# Fitting an antibody to an Aspergillus cyanovirin-N domain

How does a binder grip a surface of strands and loops where exposed backbone, small polar side chains and charges of both signs leave little that is greasy? That is the problem this site on a cyanovirin-N domain-containing protein from Aspergillus poses to an antibody Fv.

Target: MSFQNSACNIYLDSDPGDTDRKTSLQATCNNDQGTGMTSQIKLDEALGNQDGRFSWNGQNFSNTARNVRLGMEGQREPVLHAELQDNSGEYRESEARLGEHVGNIDGQLRWNS

Starting design: VH: QVQLQESGAELVRPGASVKLSCKASGYTFTSHQMNWVKQRPGQGLEWIGNIFLVLDRRNYNQKFKDKATLTVDKSSNTAYIQLSSPTSEDSAVYYCTRMDVNTAYWGQGTTLTVSA VL: DIQLTQSPALMSASPGEKVTMTCSASSSVFYLYWYQQKPRSSPKPWIYLISNLASGVPARFSGSGSGTSYSLTISSMEAEDAATYYCQQNLGPLVTFGGGTKLELK

Every structure and outcome here is computed, not measured in an assay. The prefixes H: and L: mark the binder's heavy and light chains, and unprefixed residues belong to the target. Numbering is sequential along each chain. Each mutant is built on the current lead, initially the starting design.

## 1. H:L55I/H:D100N/H:V101T

Do these replacements do anything to predicted binding? Yes, they weaken it greatly.

In the lead, H:Leu55 lies against Gln26 and Gln40, H:Asp100 hydrogen-bonds to the Gly36 backbone, and H:Val101 nestles against Ser6–Cys8 and Thr28–Asn30. The mutant has no reliable pose, and no single replacement can be blamed.

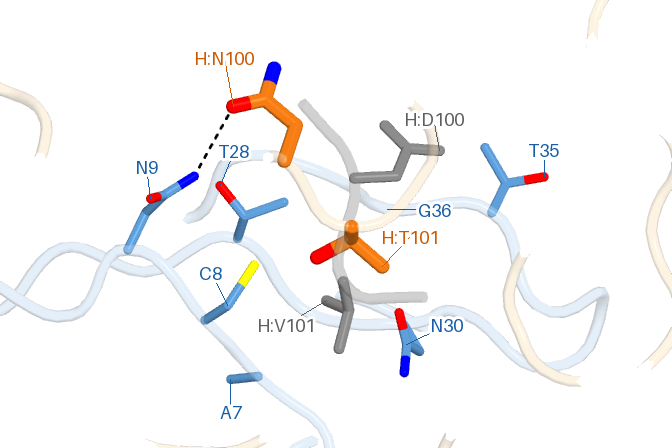
H:V101T and H:D100N near Ala7, Cys8, Thr28 and Gly36, with old side chains gray, new ones orange and target residues blue. Here and below, any dashes link polar atoms that lie close in one sampled model; the description keeps to bonds found in a majority of the models.

## 2. H:Q33V

Which is predicted to bind more strongly, H:Q33V or the current lead? The lead, by far.

H:Gln33 in CDR-H1 only grazes Thr28 and Thr38, yet valine leaves the complex without a dependable pose. Such light contact does not explain the loss; perhaps a β-branched, nonpolar residue disturbs the loop.

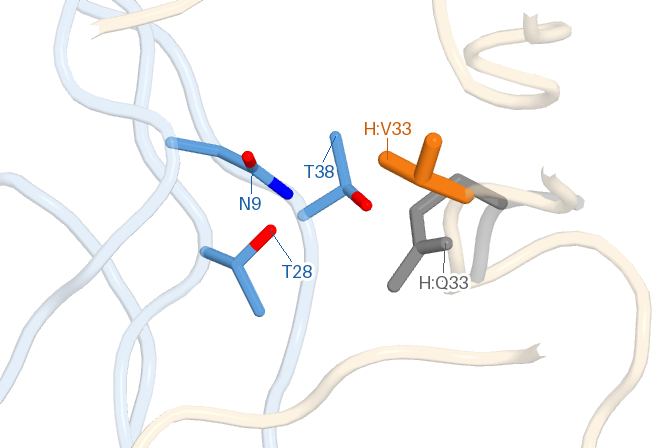
H:Q33V beside Asn9, Thr28 and Thr38.

## 3. H:V101H/L:G92L/L:P93W

Does this combination favor or disfavor modelled binding? It strongly disfavors it.

Besides H:Val101, it alters CDR-L3, where L:Gly92 bonds backbone to backbone with Ile10 and L:Pro93 rests on Tyr11. No convincing pose emerges. All three replacements add bulk, so crowding is plausible.

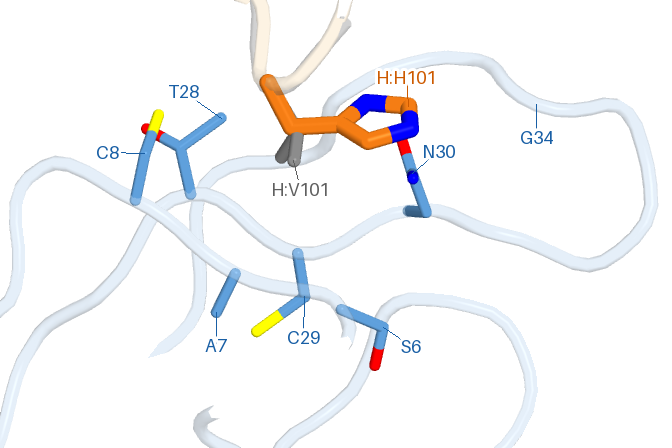
H:V101H, laid onto the earlier design's pose, among Ser6–Cys8 and Thr28–Asn30.

## 4. H:F52L/L:F30Y/L:Y31G

Should this mutant count as a predicted gain in binding? No, it is about neutral, and the lead stays.

H:Phe52 touches Asn9 and Tyr11, whereas leucine meets Gln26. L:Tyr30 adds a hydrogen bond to the Ile10 backbone, while L:Gly31 gives up tyrosine's contacts with Gln4 and Arg76. Gains and losses may cancel.

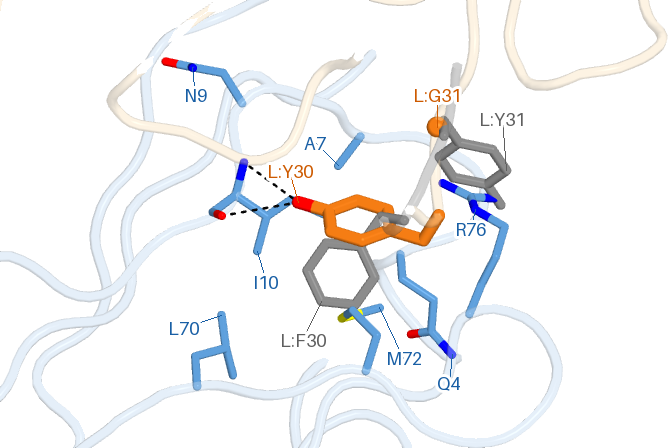
L:F30Y and L:Y31G near Gln4, Ile10, Met72 and Arg76.

## 5. H:V101A

Where does H:V101A stand relative to the current lead? Far behind in predicted binding.

Alanine removes the two methyl groups that this CDR-H3 valine presents to the patch around Cys8 and Cys29, and the binder cannot be placed reliably. That packing seems to anchor the interface.

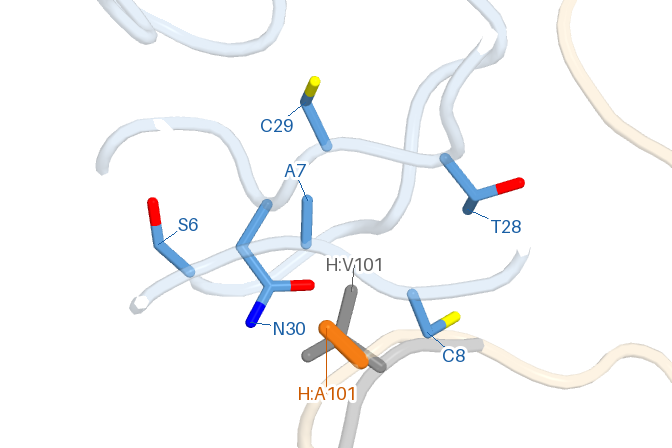
H:V101A facing Ser6–Cys8 and Thr28–Asn30.

## 6. L:Y31D

Does L:Y31D change computed binding at all? Yes, it strengthens it greatly, and this mutant becomes the current lead.

In CDR-L1, tyrosine bonds to the Gln4 backbone and leans on Arg76. Aspartate instead forms a salt bridge with Arg76, touches Cys8 and hydrogen-bonds to the Asn9 backbone. In this pose, a short carboxylate probably helps by satisfying a charge and a backbone donor together.

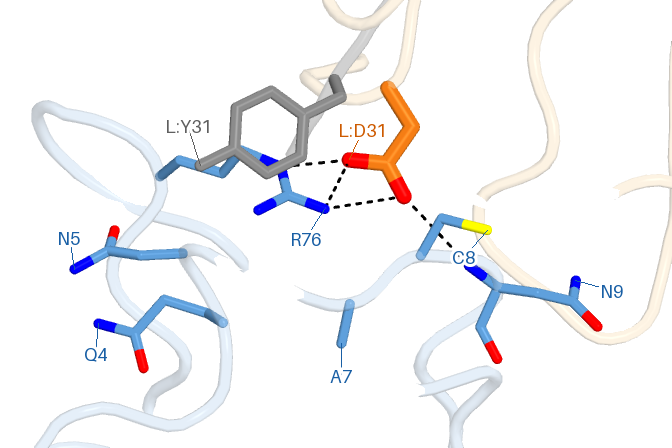
L:Y31D with Gln4, Cys8, Asn9 and Arg76.

## 7. H:V101I/H:A104Q/L:F30Y

Which ranks higher in predicted binding, this mutant or the current lead? The lead, by a wide margin.

H:Ile101 keeps much of valine's patch but loses Ser6 and Thr28. H:Gln104, like alanine, makes no lasting contact. L:Tyr30 trades Glu73 packing for a bond to the Gly74 backbone, and L:Asp31 loses its bond to Asn9. Poorer CDR-H3 fit is a possible cause, not isolated here.

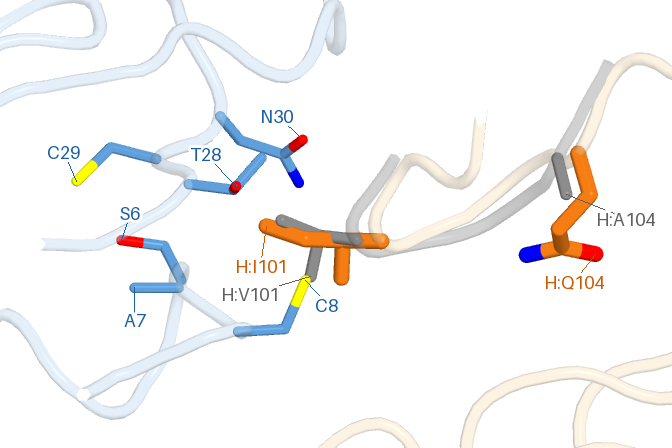
H:V101I and H:A104Q, shown with Ser6–Cys8 and Thr28–Asn30.

## 8. H:R57G/L:L49F/L:P93H

Is predicted binding favored or disfavored by these replacements? Heavily disfavored.

Glycine removes the side chain through which H:Arg57 pairs with Asp13 and Asp15. L:Leu49, which brushes Arg76, and L:Pro93, against Tyr11, both become aromatic. With no trustworthy pose, lost charge and added bulk remain equally plausible causes.

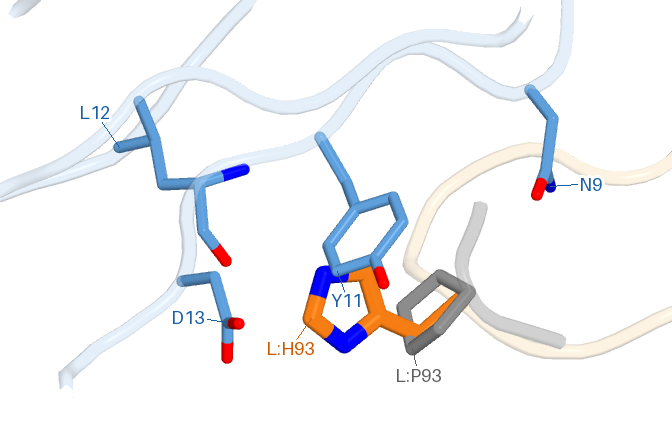
L:P93H, laid onto the earlier design's pose, near Asn9, Tyr11 and Asp13.

## 9. H:R57K

Is H:R57K expected to gain binding? No, it is roughly neutral, so arginine stays.

Lysine in CDR-H2 retains the salt bridge to Asp13 but drops arginine's contacts with Asp15 and Pro16. A positive charge reaching Asp13 appears sufficient at this acidic edge.

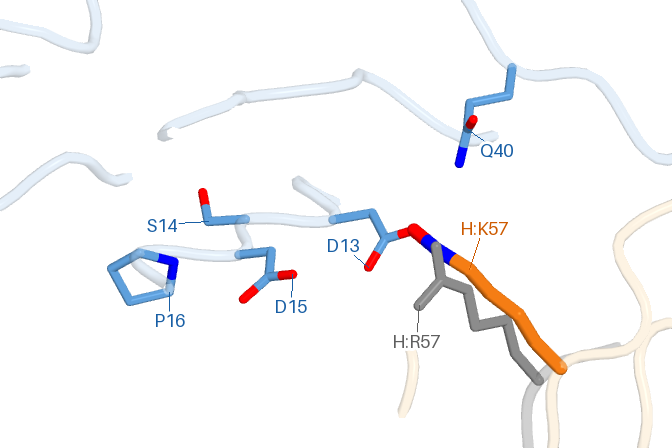
H:R57K beside Asp13, Asp15 and Pro16.

## 10. H:D100Y

Where does H:D100Y place against the current lead? Far behind it in modelled binding.

H:Asp100 sits against Gly36 and bonds to its backbone; tyrosine yields no credible pose. Glycine allows a close approach, which may leave too little room for a large ring.

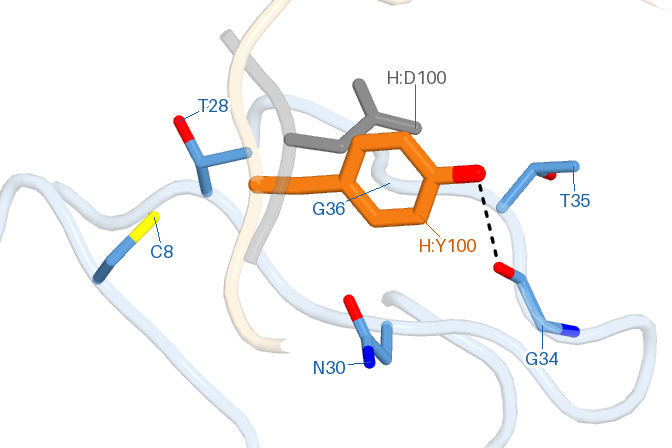
H:D100Y near Thr28, Thr35 and Gly36.

## 11. H:V101S

Does H:V101S affect predicted binding? Yes, it weakens it sharply.

Serine puts a small hydroxyl-bearing side chain where valine covers Ala7, Cys8 and their neighbors, and the pose becomes uncertain. As with alanine, lost nonpolar volume is the likely cost.

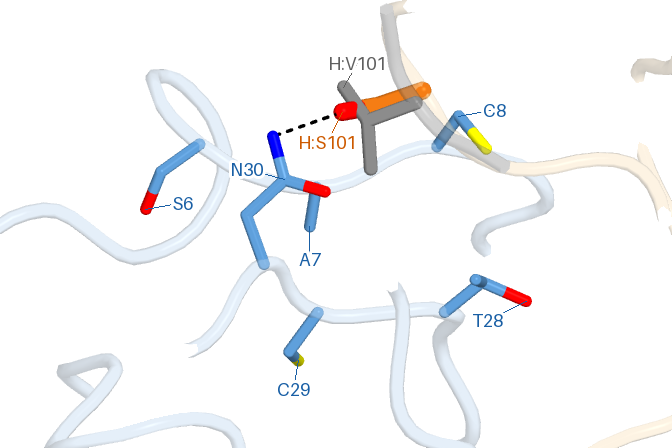
H:V101S among Ala7, Cys8, Cys29 and Asn30.

## 12. L:F30T/L:L49A/L:N90D

Which is expected to bind more tightly, this mutant or the current lead? The lead, by a long way.

Threonine removes the L:Phe30 ring from Met72, Glu73 and Arg76, and alanine shortens L:Leu49. Aspartate puts a charge where L:Asn90 meets Asn9, possibly repelling L:Asp31. No dependable pose remains to separate these effects.

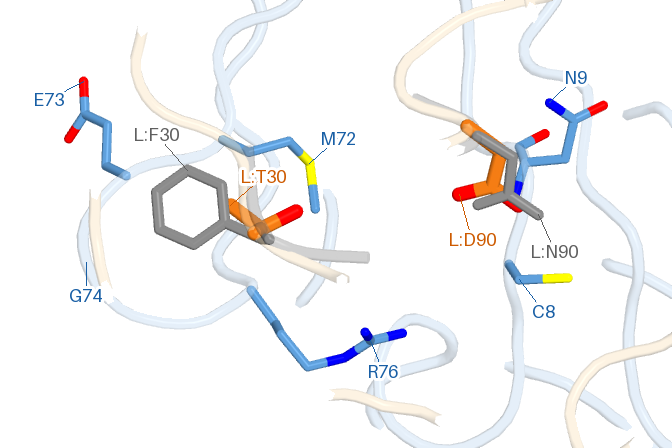
L:F30T and L:N90D with Asn9, Met72, Glu73 and Arg76.

## 13. H:S31D/L:F30Y/L:G92Y

Does this set help or hinder computed binding? It hinders it severely.

H:Asp31 keeps serine's backbone bond with Thr38 and adds contact with Met37. L:Tyr30 leaves Glu73 but gains hydrogen bonds with Met72 and Arg76. L:Tyr92 merely skims Tyr11, where glycine skims Asn9 through Tyr11. These contacts do not explain so large a loss.

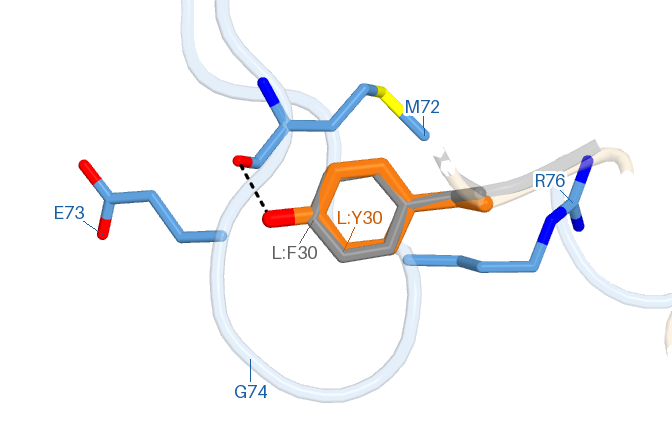
L:F30Y beside Met72, Glu73, Gly74 and Arg76.

## 14. H:V101I

Does H:V101I alone qualify as a predicted gain in binding? No, it is a large loss.

Isoleucine is just one carbon larger, yet valine's seat around Cys8 and Cys29 gives way to an unreliable pose. Since smaller residues also fail, this patch seems to select for size as well as hydrophobicity.

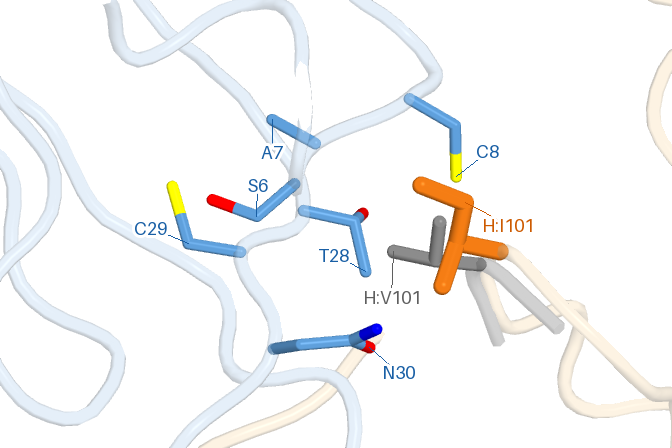
H:V101I against Ser6–Cys8 and Thr28–Asn30.

## 15. H:M99Q/L:F30Y/L:D31Y

Where does this mutant stand in predicted binding? Ahead of the current lead, which it replaces.

The pose shifts. L:Tyr31 gives up the Arg76 salt bridge and the Asn9 bond, but lies across Ala7, Cys8 and Ile10 and bonds to the Gln4 backbone. L:Tyr30 exchanges Glu73 packing for a bond to the Gly74 backbone, while H:Gln99, like methionine, hardly reaches Thr28. No replacement earns sole credit, but the salt bridge appears dispensable in this arrangement.

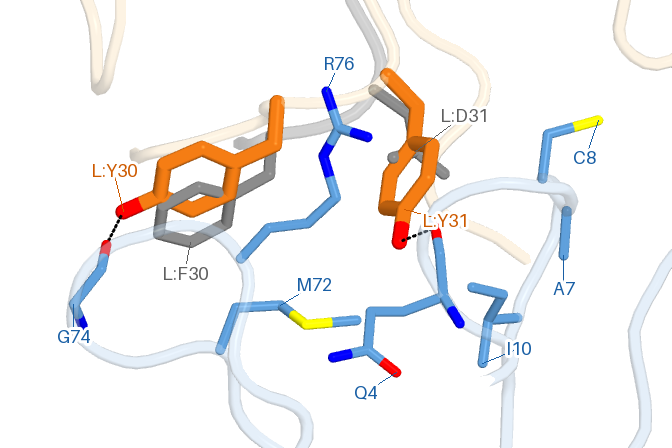
L:D31Y and L:F30Y near Gln4, Cys8, Ile10, Gly74 and Arg76.

## 16. L:Y31W/L:N90F/L:L91N

Do these replacements alter modelled binding? Yes, they strengthen it, and all three pass into the current lead.

The pose shifts again. L:Trp31 leaves Gln4 and Ala7 to span Cys8, Asn9, Ile10, Met72 and Arg76, bonding to the Ile10 backbone. L:Phe90 loses asparagine's hydrogen bonds but covers Asn9 and Tyr11, and L:Asn91 surrenders leucine's contacts. H:Gln99 and L:Tyr33 now hydrogen-bond to Asn9. Broader aromatic packing, with Asn9 still satisfied, plausibly explains the joint gain.

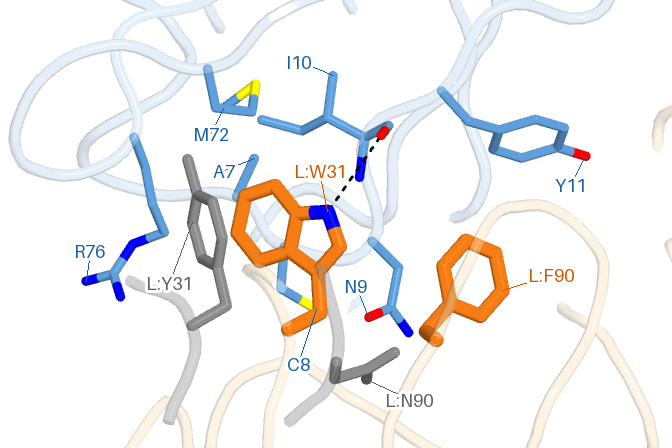
L:Y31W and L:N90F with Cys8–Tyr11, Met72 and Arg76.

## 17. H:H32N/H:Q33H/H:D100V

Which binds more strongly in the prediction, this mutant or the current lead? Neither; they look equivalent, and the lead is kept.

H:Asn32 preserves histidine's contacts with Gly36 and Met37, and H:His33 stays as peripheral as glutamine. H:Val100 loses the Gly36 hydrogen bond but touches Thr28 and Gly36. New packing elsewhere on Thr35 and Met37 may offset contacts lost at Thr38 and Cys8.

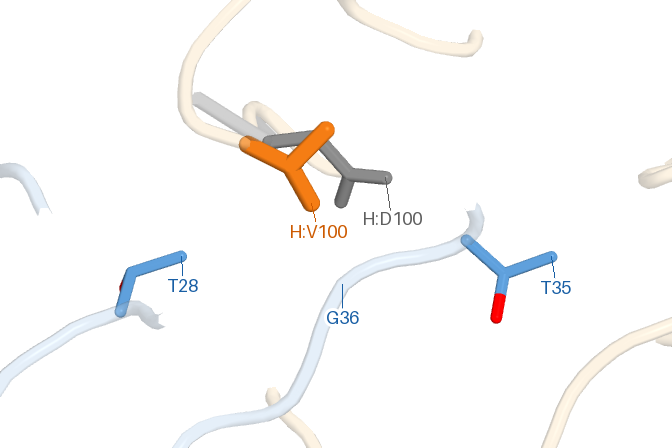
H:D100V beside Thr28, Thr35 and Gly36.

## 18. H:L55F

Does H:L55F favor or disfavor predicted binding? It disfavors it strongly.

Phenylalanine in CDR-H2 keeps leucine's contacts with Gln26 and Gln40 and adds Thr38. Across the interface, however, H:Gln99 loses its Asn9 bond and L:Trp31 stops packing against Asn9 and Ile10. Although other contacts appear, the ring may nudge the binder out of a better fit.

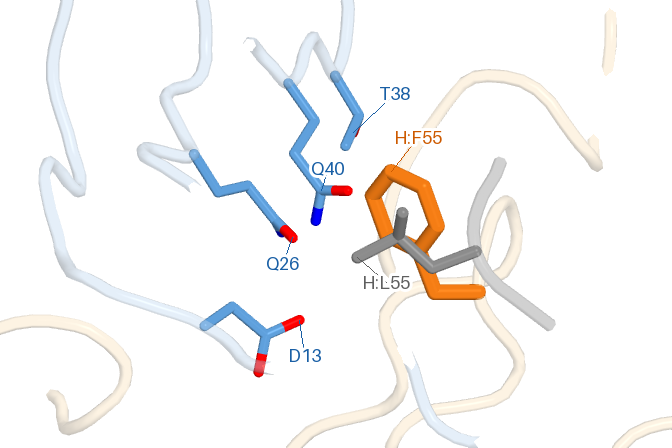
H:L55F near Asp13, Gln26, Thr38 and Gln40.

## What this target wants

The best design is mutant 16, predicted to bind far better than the start. It carries H:M99Q/L:F30Y/L:Y31W/L:N90F/L:L91N.

Final design: VH: QVQLQESGAELVRPGASVKLSCKASGYTFTSHQMNWVKQRPGQGLEWIGNIFLVLDRRNYNQKFKDKATLTVDKSSNTAYIQLSSPTSEDSAVYYCTRQDVNTAYWGQGTTLTVSA VL: DIQLTQSPALMSASPGEKVTMTCSASSSVYWLYWYQQKPRSSPKPWIYLISNLASGVPARFSGSGSGTSYSLTISSMEAEDAATYYCQQFNGPLVTFGGGTKLELK

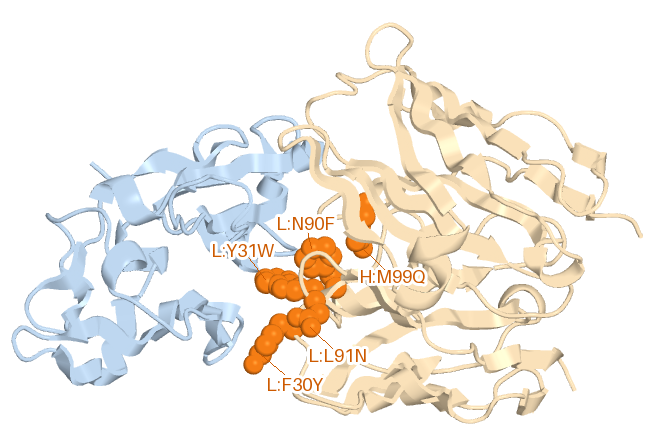
The whole final complex, with the target pale blue, the binder pale orange and side chains that differ from the start as orange spheres.

The predictions favor keeping H:Val101 against Ala7, Cys8, Thr28 and Asn30. On the light chain they favor an aromatic group, supported only in combination: L:Tyr30 on Met72, L:Trp31 between Cys8 and Arg76, and L:Phe90 beside L:Pro93 on Tyr11. Polar partners, H:Gln99 and L:Tyr33, serve Asn9. In the earlier pose, L:Asp31 offers a charged alternative.

The heavy chain also supplies a positive charge near Asp13, from H:Arg57 or lysine, and hydrogen bonds to the Gly36 and Thr38 backbone, from H:Ser31, H:His32 and H:Asp100. The last can become valine, at least alongside other replacements.

The predictions argue against shrinking or enlarging H:Val101, replacing H:Gln33 with valine, and putting large rings in place of H:Leu55 or H:Asp100. On this surface, an added contact seems to help only if the rest of the interface still fits.